# Shaping a minibinder against a Mucilaginibacter SRPBCC protein

The target is an SRPBCC domain-containing protein from Mucilaginibacter.

Target sequence: MLFNLNCYHYTNSAMMEAITHQVWIKASARRVYDAVTQQEGLTQWWITKATVKPEIGFINKFDEGKGGITPMQITALQPHSYVAWKCLLTDEWQNTTISFDITEQNGAVILNFRHDGWRAQTEYFSICNFHWARHLLMLKNYCETGKGRLDENRRENWGELHGLVNG

Starting binder: SFKDLFEDEEDADAFFEMIVRIGGAIRDLLDEMHERGEISEEDYRRYVRRLIRFMRRVLRRFFNDD

Computed backbone of the complex, before any changes:
Amino acid sequence: MLFNLNCYHYTNSAMMEAITHQVWIKASARRVYDAVTQQEGLTQWWITKATVKPEIGFINKFDEGKGGITPMQITALQPHSYVAWKCLLTDEWQNTTISFDITEQNGAVILNFRHDGWRAQTEYFSICNFHWARHLLMLKNYCETGKGRLDENRRENWGELHGLVNG
Amino acid sequence: SFKDLFEDEEDADAFFEMIVRIGGAIRDLLDEMHERGEISEEDYRRYVRRLIRFMRRVLRRFFNDD
Repeated sequence: MLFNLNCYHYTNSAMMEAITHQVWIKASARRVYDAVTQQEGLTQWWITKATVKPEIGFINKFDEGKGGITPMQITALQPHSYVAWKCLLTDEWQNTTISFDITEQNGAVILNFRHDGWRAQTEYFSICNFHWARHLLMLKNYCETGKGRLDENRRENWGELHGLVNG
Repeated sequence: SFKDLFEDEEDADAFFEMIVRIGGAIRDLLDEMHERGEISEEDYRRYVRRLIRFMRRVLRRFFNDD
């Protein structure tokens, strides 16, 4: 352990901002938990190239190509109910956290997603808010159908998200 | 890539973690210096941008730049 600057005291915590989304997934809590903890799931719905181990303290490494490597340290693993990561980038994501709160209800999952600890609601915060929504839709599709990438250009899939498409 | 400097994956992962932690510590120091008025807003933004760029290059060496 070279340097964990907790003496920094997280003086910025009082004014932190969060991106939040709630997603309803017709799948078991186990399936959703596996999708956000296992390499197979994470590479289907989030970032296609990654090194992942579901162990507290392990730093998952997500290869975003030209965007570089995103290191995410696993900080919590509560089987089938809760997963959290700390982002170790040095940009606006530094020291932010991502969490997946999984609640099973009536044969489905209510997933409460948070990307917490942002210093401000910047332009990049807003951009990430939209892209998290897109990726969480891919997560839902992966859990419900086994396919990680949506056919998002097919209008029928968009209607199903809102329960508006009725054949 | 930097992984080629190591005989096994565990050693490479430990070094990767060290690099990541050093980068975070430097960012935390820059933020602290800025909050205390020890560097100007202009210098702070410049140093943070350079750190972000540097870390992107270093971490990429583990996976993409052989």

Every structure and outcome here is computed from a predicted interface rather than measured.

## Both helices, around target I69 and P71

Judge the candidate with E17L and F63H: does predicted binding drop? Yes, steeply. In the starting binder, E17 on helix 1 rests against target I59, and F63 on helix 2 against target K61 and I69. The candidate has no reliable pose, so neither change can be singled out, and the starting design stays.

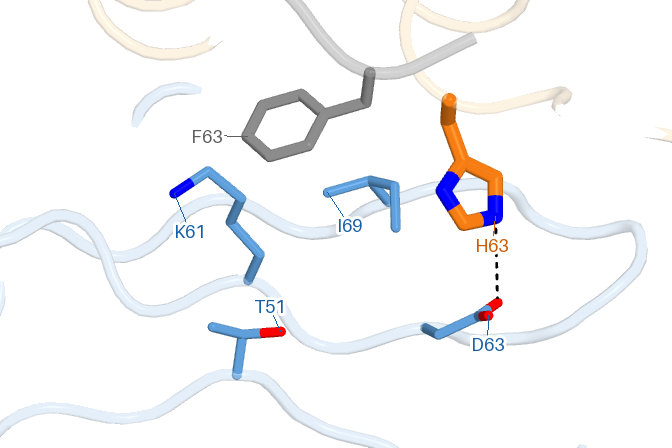
F63H near target K61, D63 and I69, with the old side chain gray, the new one orange and target residues blue. In every panel, a dashed line is a polar contact in that particular model; a bond that most other predictions lack is treated as absent in the text.

Is the candidate with A25E, E35K and L59Y worth pursuing? No, it is predicted to bind far worse. The tyrosine meets target I69 and P71 just as leucine did, while on helix 1, position 25 stays out of contact and K35 only grazes target L2. These contacts don't explain the loss.

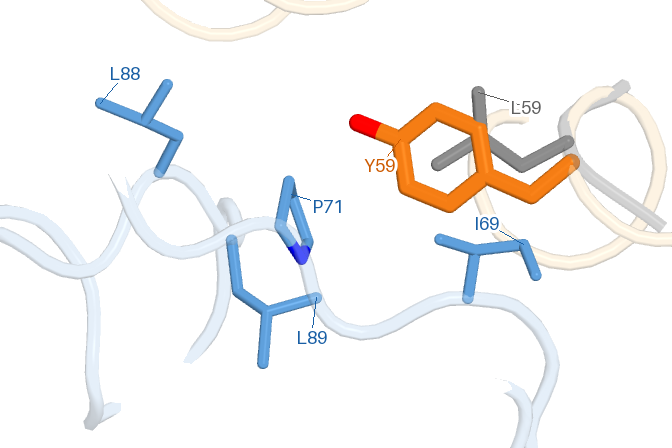
L59Y near target I69, P71 and L89, with the old binder overlaid on the new pose.

Do I22H and L51D compromise predicted binding? Yes, severely. Binder I22 has no steady target contact, while L51 on helix 2 lies against target T90. Making these hydrophobic positions polar could disturb the fold or the interface, but there is no trustworthy pose to tell us which.

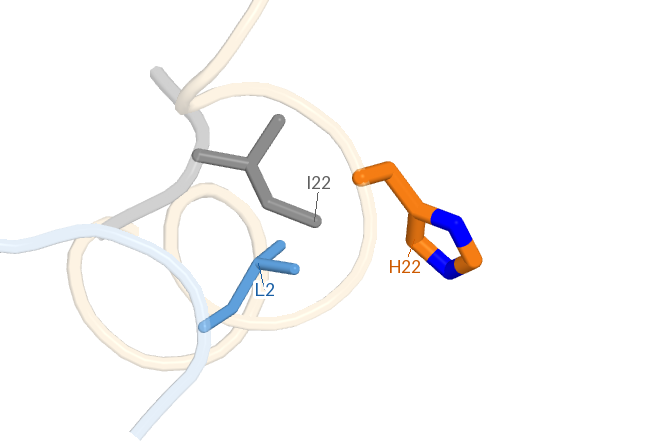
I22H near target L2, with the candidate overlaid on the earlier design's pose.

Would a candidate with R21L and F63Y outcompete the starting design? Plausibly not; the predictions look evenly matched. Tyrosine keeps the ring against target K61 and I69, and position 21 gives up only a glancing touch on target Q73. Binder D13 loses its salt bridge to target K61. Neither change is kept.

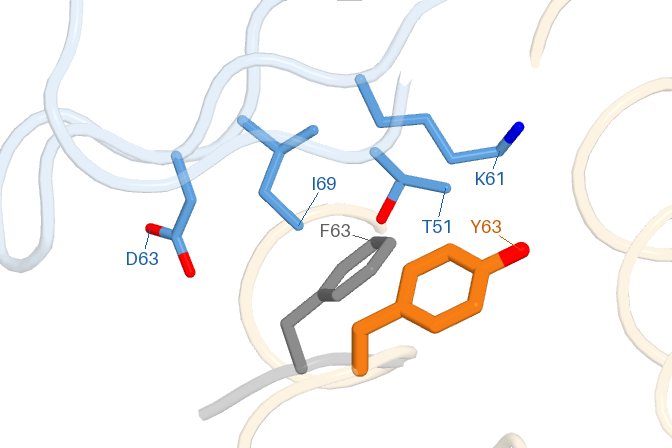
F63Y near target K61, D63 and I69.

## Helix 1 beside target Q94 and N95

Judge A25P with D28N: does modelled binding fall? Yes, a long way. Binder D28 hydrogen-bonds to target Q94, and asparagine reaches N95 as well. However, binder D13 loses its salt bridge and F16 leaves target P71. Proline makes no steady contact but lacks the backbone NH a helix needs, making it the likelier culprit.

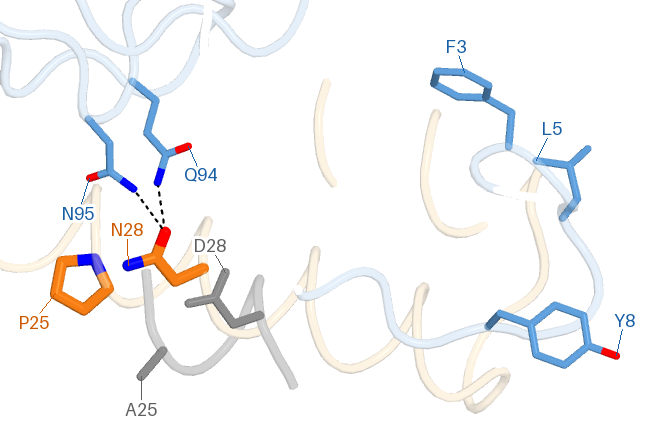
D28N and A25P, with target Y8, Q94 and N95.

Are V20Y and I52K worth pursuing? No, predicted binding is worse. Binder V20 nestles against target P71 and L88, whereas tyrosine reaches L88, L89 and T90 and hydrogen-bonds to N95. On helix 2, lysine keeps isoleucine's contact with target D91 but loses T90. The pose shifts, perhaps to fit the ring, pulling binder F16 off target K61 and R27 off T90.

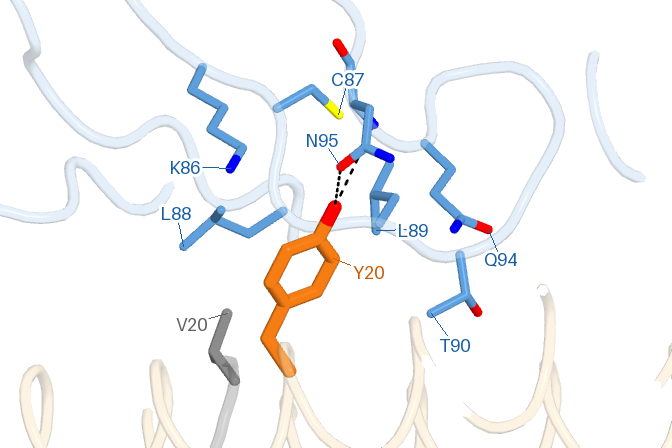
V20Y near target L88, L89, T90 and N95.

Do E17D, R21L and D28N compromise the predicted interaction? No, they improve it, and this becomes the best design so far. The shorter D17 still touches target I59 and adds a salt bridge to K61. Binder N28, whose amide can both donate and accept hydrogen bonds, engages target Q94 and N95, while L21 just brushes L88. The new polar contacts plausibly help, though no change is tested alone.

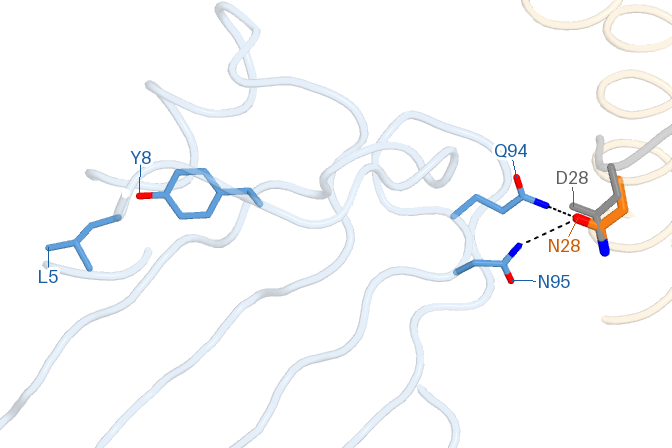
D28N near target Q94 and N95.

## Helix 2 along target G67 to I69

Would adding R56F and F63Y outcompete the best design so far? Yes, plausibly: predicted binding improves, and both changes carry forward. Binder R56 hardly reaches target G67, but phenylalanine lies across G67 and G68, where the lack of side chains leaves backbone open to a flat ring. Position 63, touching only target I69 in the preceding design, regains K61 as tyrosine. Either change could contribute.

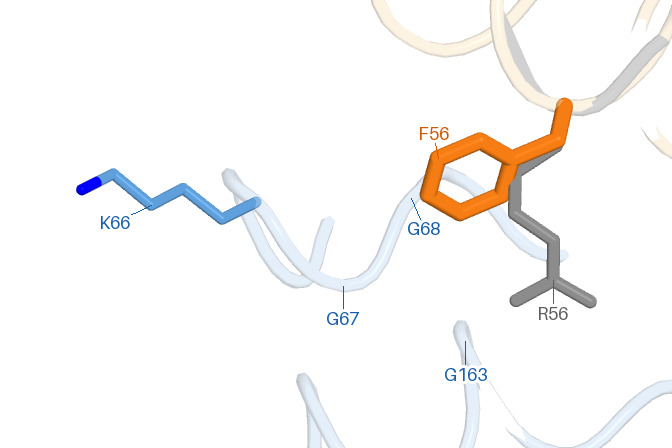
R56F near target G67 and G68, with the old binder overlaid on the new pose.

Judge F2L, F56R and L59M together: does predicted binding drop? No, it holds steady, and the candidate is set aside. Arginine gives up the contact with the target's glycines, while methionine turns leucine's faint touch into packing against target I69, P71 and L89, with a backbone hydrogen bond to I69. Gains and losses may cancel. Binder position 2 stays out of contact.

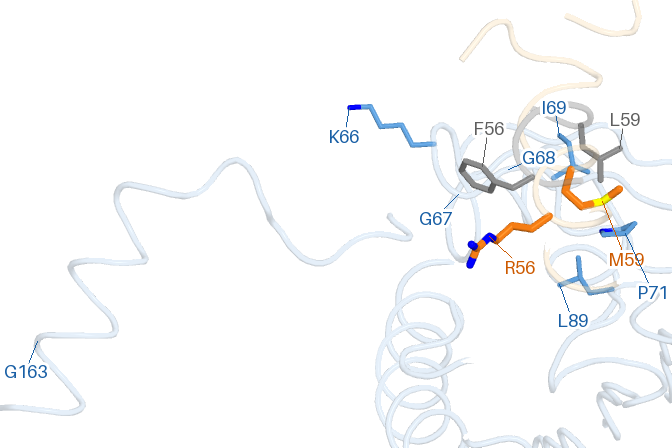
L59M and F56R, with target G67, G68, I69, P71 and L89.

Is the candidate with G24S and Y63E worth pursuing? No, it is expected to bind worse. On helix 1, serine forms hydrogen bonds with target Q94, which glycine only skimmed. Glutamate keeps target I69 but loses K61 and brings negative charge close to target D63. Binder N64 also loses its hydrogen bond to that aspartate, so repulsion may outweigh the gain.

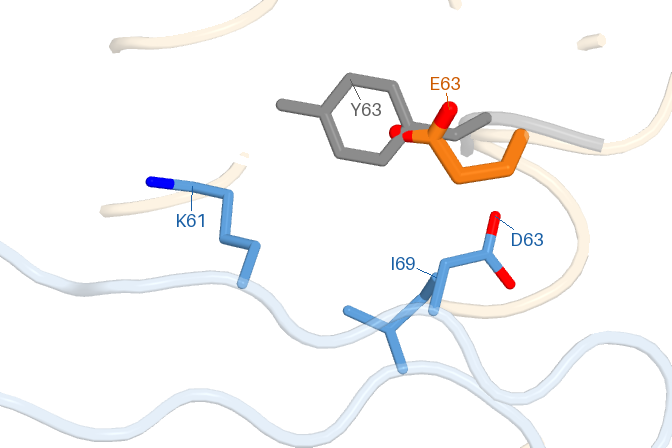
Y63E near target K61, D63 and I69.

Do D13E, F56R and L59R compromise modelled binding? No, they match the best design so far without replacing it. The longer E13 on helix 1 forms a salt bridge with target K61. Binder R59 hydrogen-bonds to the backbone of target G67 and I69 and lies against I69 and L89. Possibly offsetting this, position 56 again loses the glycines, and binder R27 and L51 lose their packing against target T90.

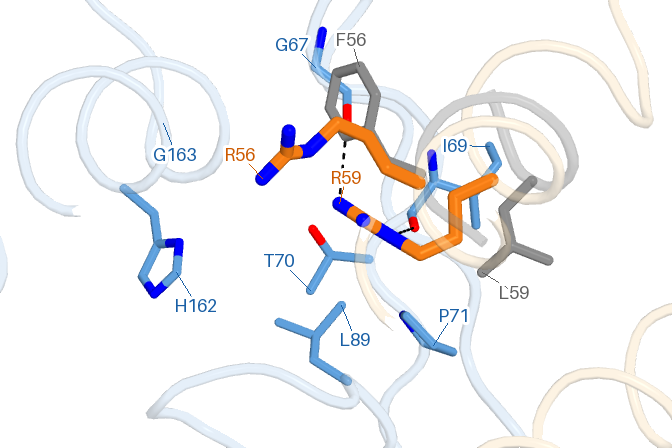
L59R and F56R, with target G67, I69 and L89.

## Helix 1 facing target K61 and R119

Would a candidate with F16Y and R49Q outcompete the best design so far? No, it is predicted to lose by a wide margin. Binder F16 sits against target K61 and I69, and tyrosine keeps only K61. Position 49 on helix 2 has no steady contact either way. The added hydroxyl may suit this partly hydrophobic spot poorly, though an indirect effect of R49Q remains possible.

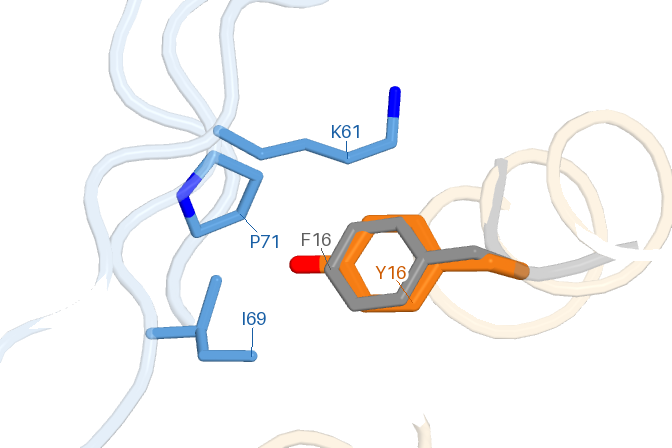
F16Y near target K61, I69 and P71.

Judge D13I with D31N: does computed binding decline? Yes, it does. Position 13 only grazes target K61 before and after. Neutralizing binder D31 trades its salt bridge with target R119 for a hydrogen bond to Q94. That charge may be especially useful because binder R27, also positive, sits close to R119.

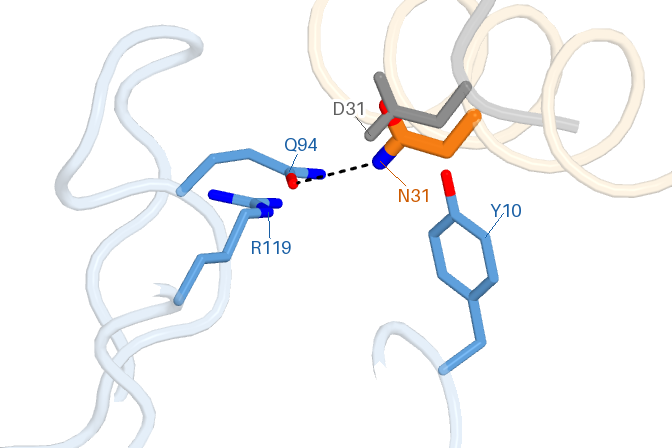
D31N near target Q94 and R119.

Are D17Q, D31S and L51Y worth pursuing? No, the prediction is far worse, with no dependable pose. The changes remove the acids that pair with target K61 and R119 and put a bulky ring where binder L51 meets target T90. Any of these could contribute.

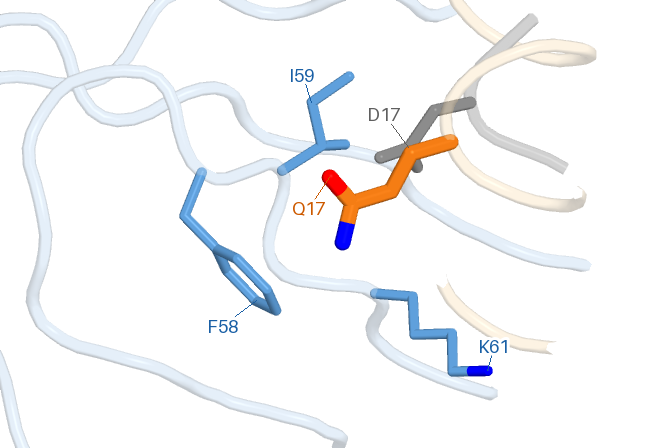
D17Q near target I59 and K61.

## The end of helix 2, near target K66 to P71

Do L59M, N64D and D66F compromise predicted binding? No, it stays level, and the changes are not kept. Methionine again settles against target I69 and P71. In the binder's tail, D64 loses asparagine's hydrogen bond to target D63, and F66 loses a passing touch on target K66. Binder R60 moves to form a salt bridge with target D63, perhaps compensating.

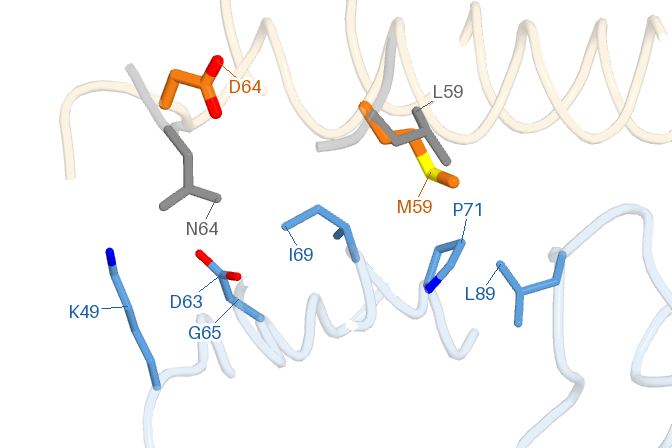
L59M and N64D, with target D63, I69 and P71.

Would a candidate with M18L and L59M outcompete the best design so far? Yes, it is predicted to bind better and takes its place. Flexible methionine packs against target I69 and P71, which leucine scarcely reached. Position 18 on helix 1 has no steady target contact, but leucine there might support the fold. Since the earlier L59M candidates only tied, methionine cannot take sole credit.

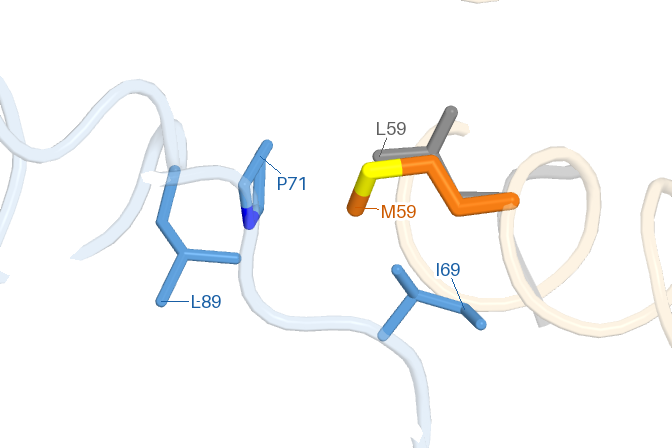
L59M near target I69, P71 and L89.

Judge G23E with R60H: does predicted binding drop? Yes, sharply. On helix 1, glycine barely meets target T90, while glutamate hydrogen-bonds to Q94. Histidine gives up arginine's packing against target K66 and only brushes G67. The pose shifts, breaking hydrogen bonds from binder R27 to target T90 and from binder N28 to target Q94. Position 23 may have little room for a long side chain.

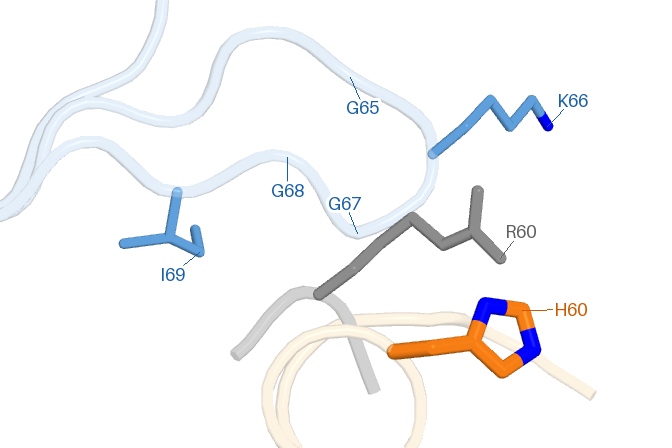
R60H near target K66, G67 and G68.

## What this target wants

The best design overall carries E17D, M18L, R21L, D28N, R56F, L59M and F63Y. It has a confidently modelled interface and is predicted to bind far better than the start.

Final binder: SFKDLFEDEEDADAFFDLIVLIGGAIRNLLDEMHERGEISEEDYRRYVRRLIRFMFRVMRRFYNDD

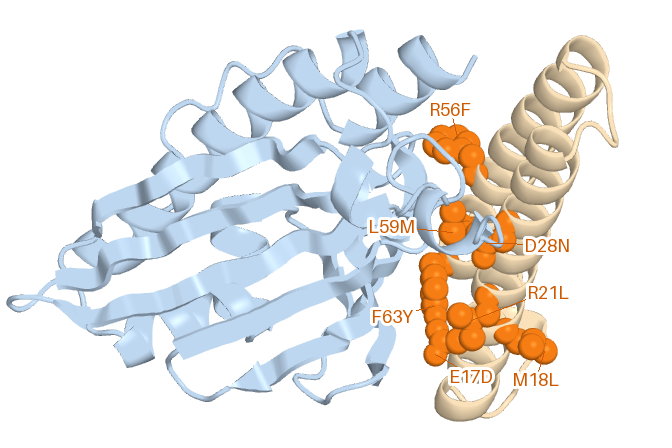
The final complex, with the target pale blue, the binder pale orange and side chains that differ from the start as orange spheres.

On helix 1, the predictions favor a phenylalanine at 16 against target K61 and I69, and a compact valine at 20 against P71 and L88. Around these, they favor acids at 17 and 31 for target K61 and R119, arginine at 27 for the backbone of T90, and an amide at 28 for Q94 and N95.

On helix 2, they favor aliphatic residues at 51 and 52 against target T90, a ring at 56 over G67 and G68, methionine at 59 against I69 and P71, and an aromatic at 63 against K61 and I69. Binder R60 and N64 add contacts with target K66 and D63, respectively.

Because the changes come in groups, the cautions are inferences. The predictions argue against proline within helix 1, tyrosine at 16 or 20, a long side chain at 23, losing the acid at 31, charge or bulk at 51, and an acid at 63. An extra hydrogen bond seems a poor trade when it displaces the contacts around it.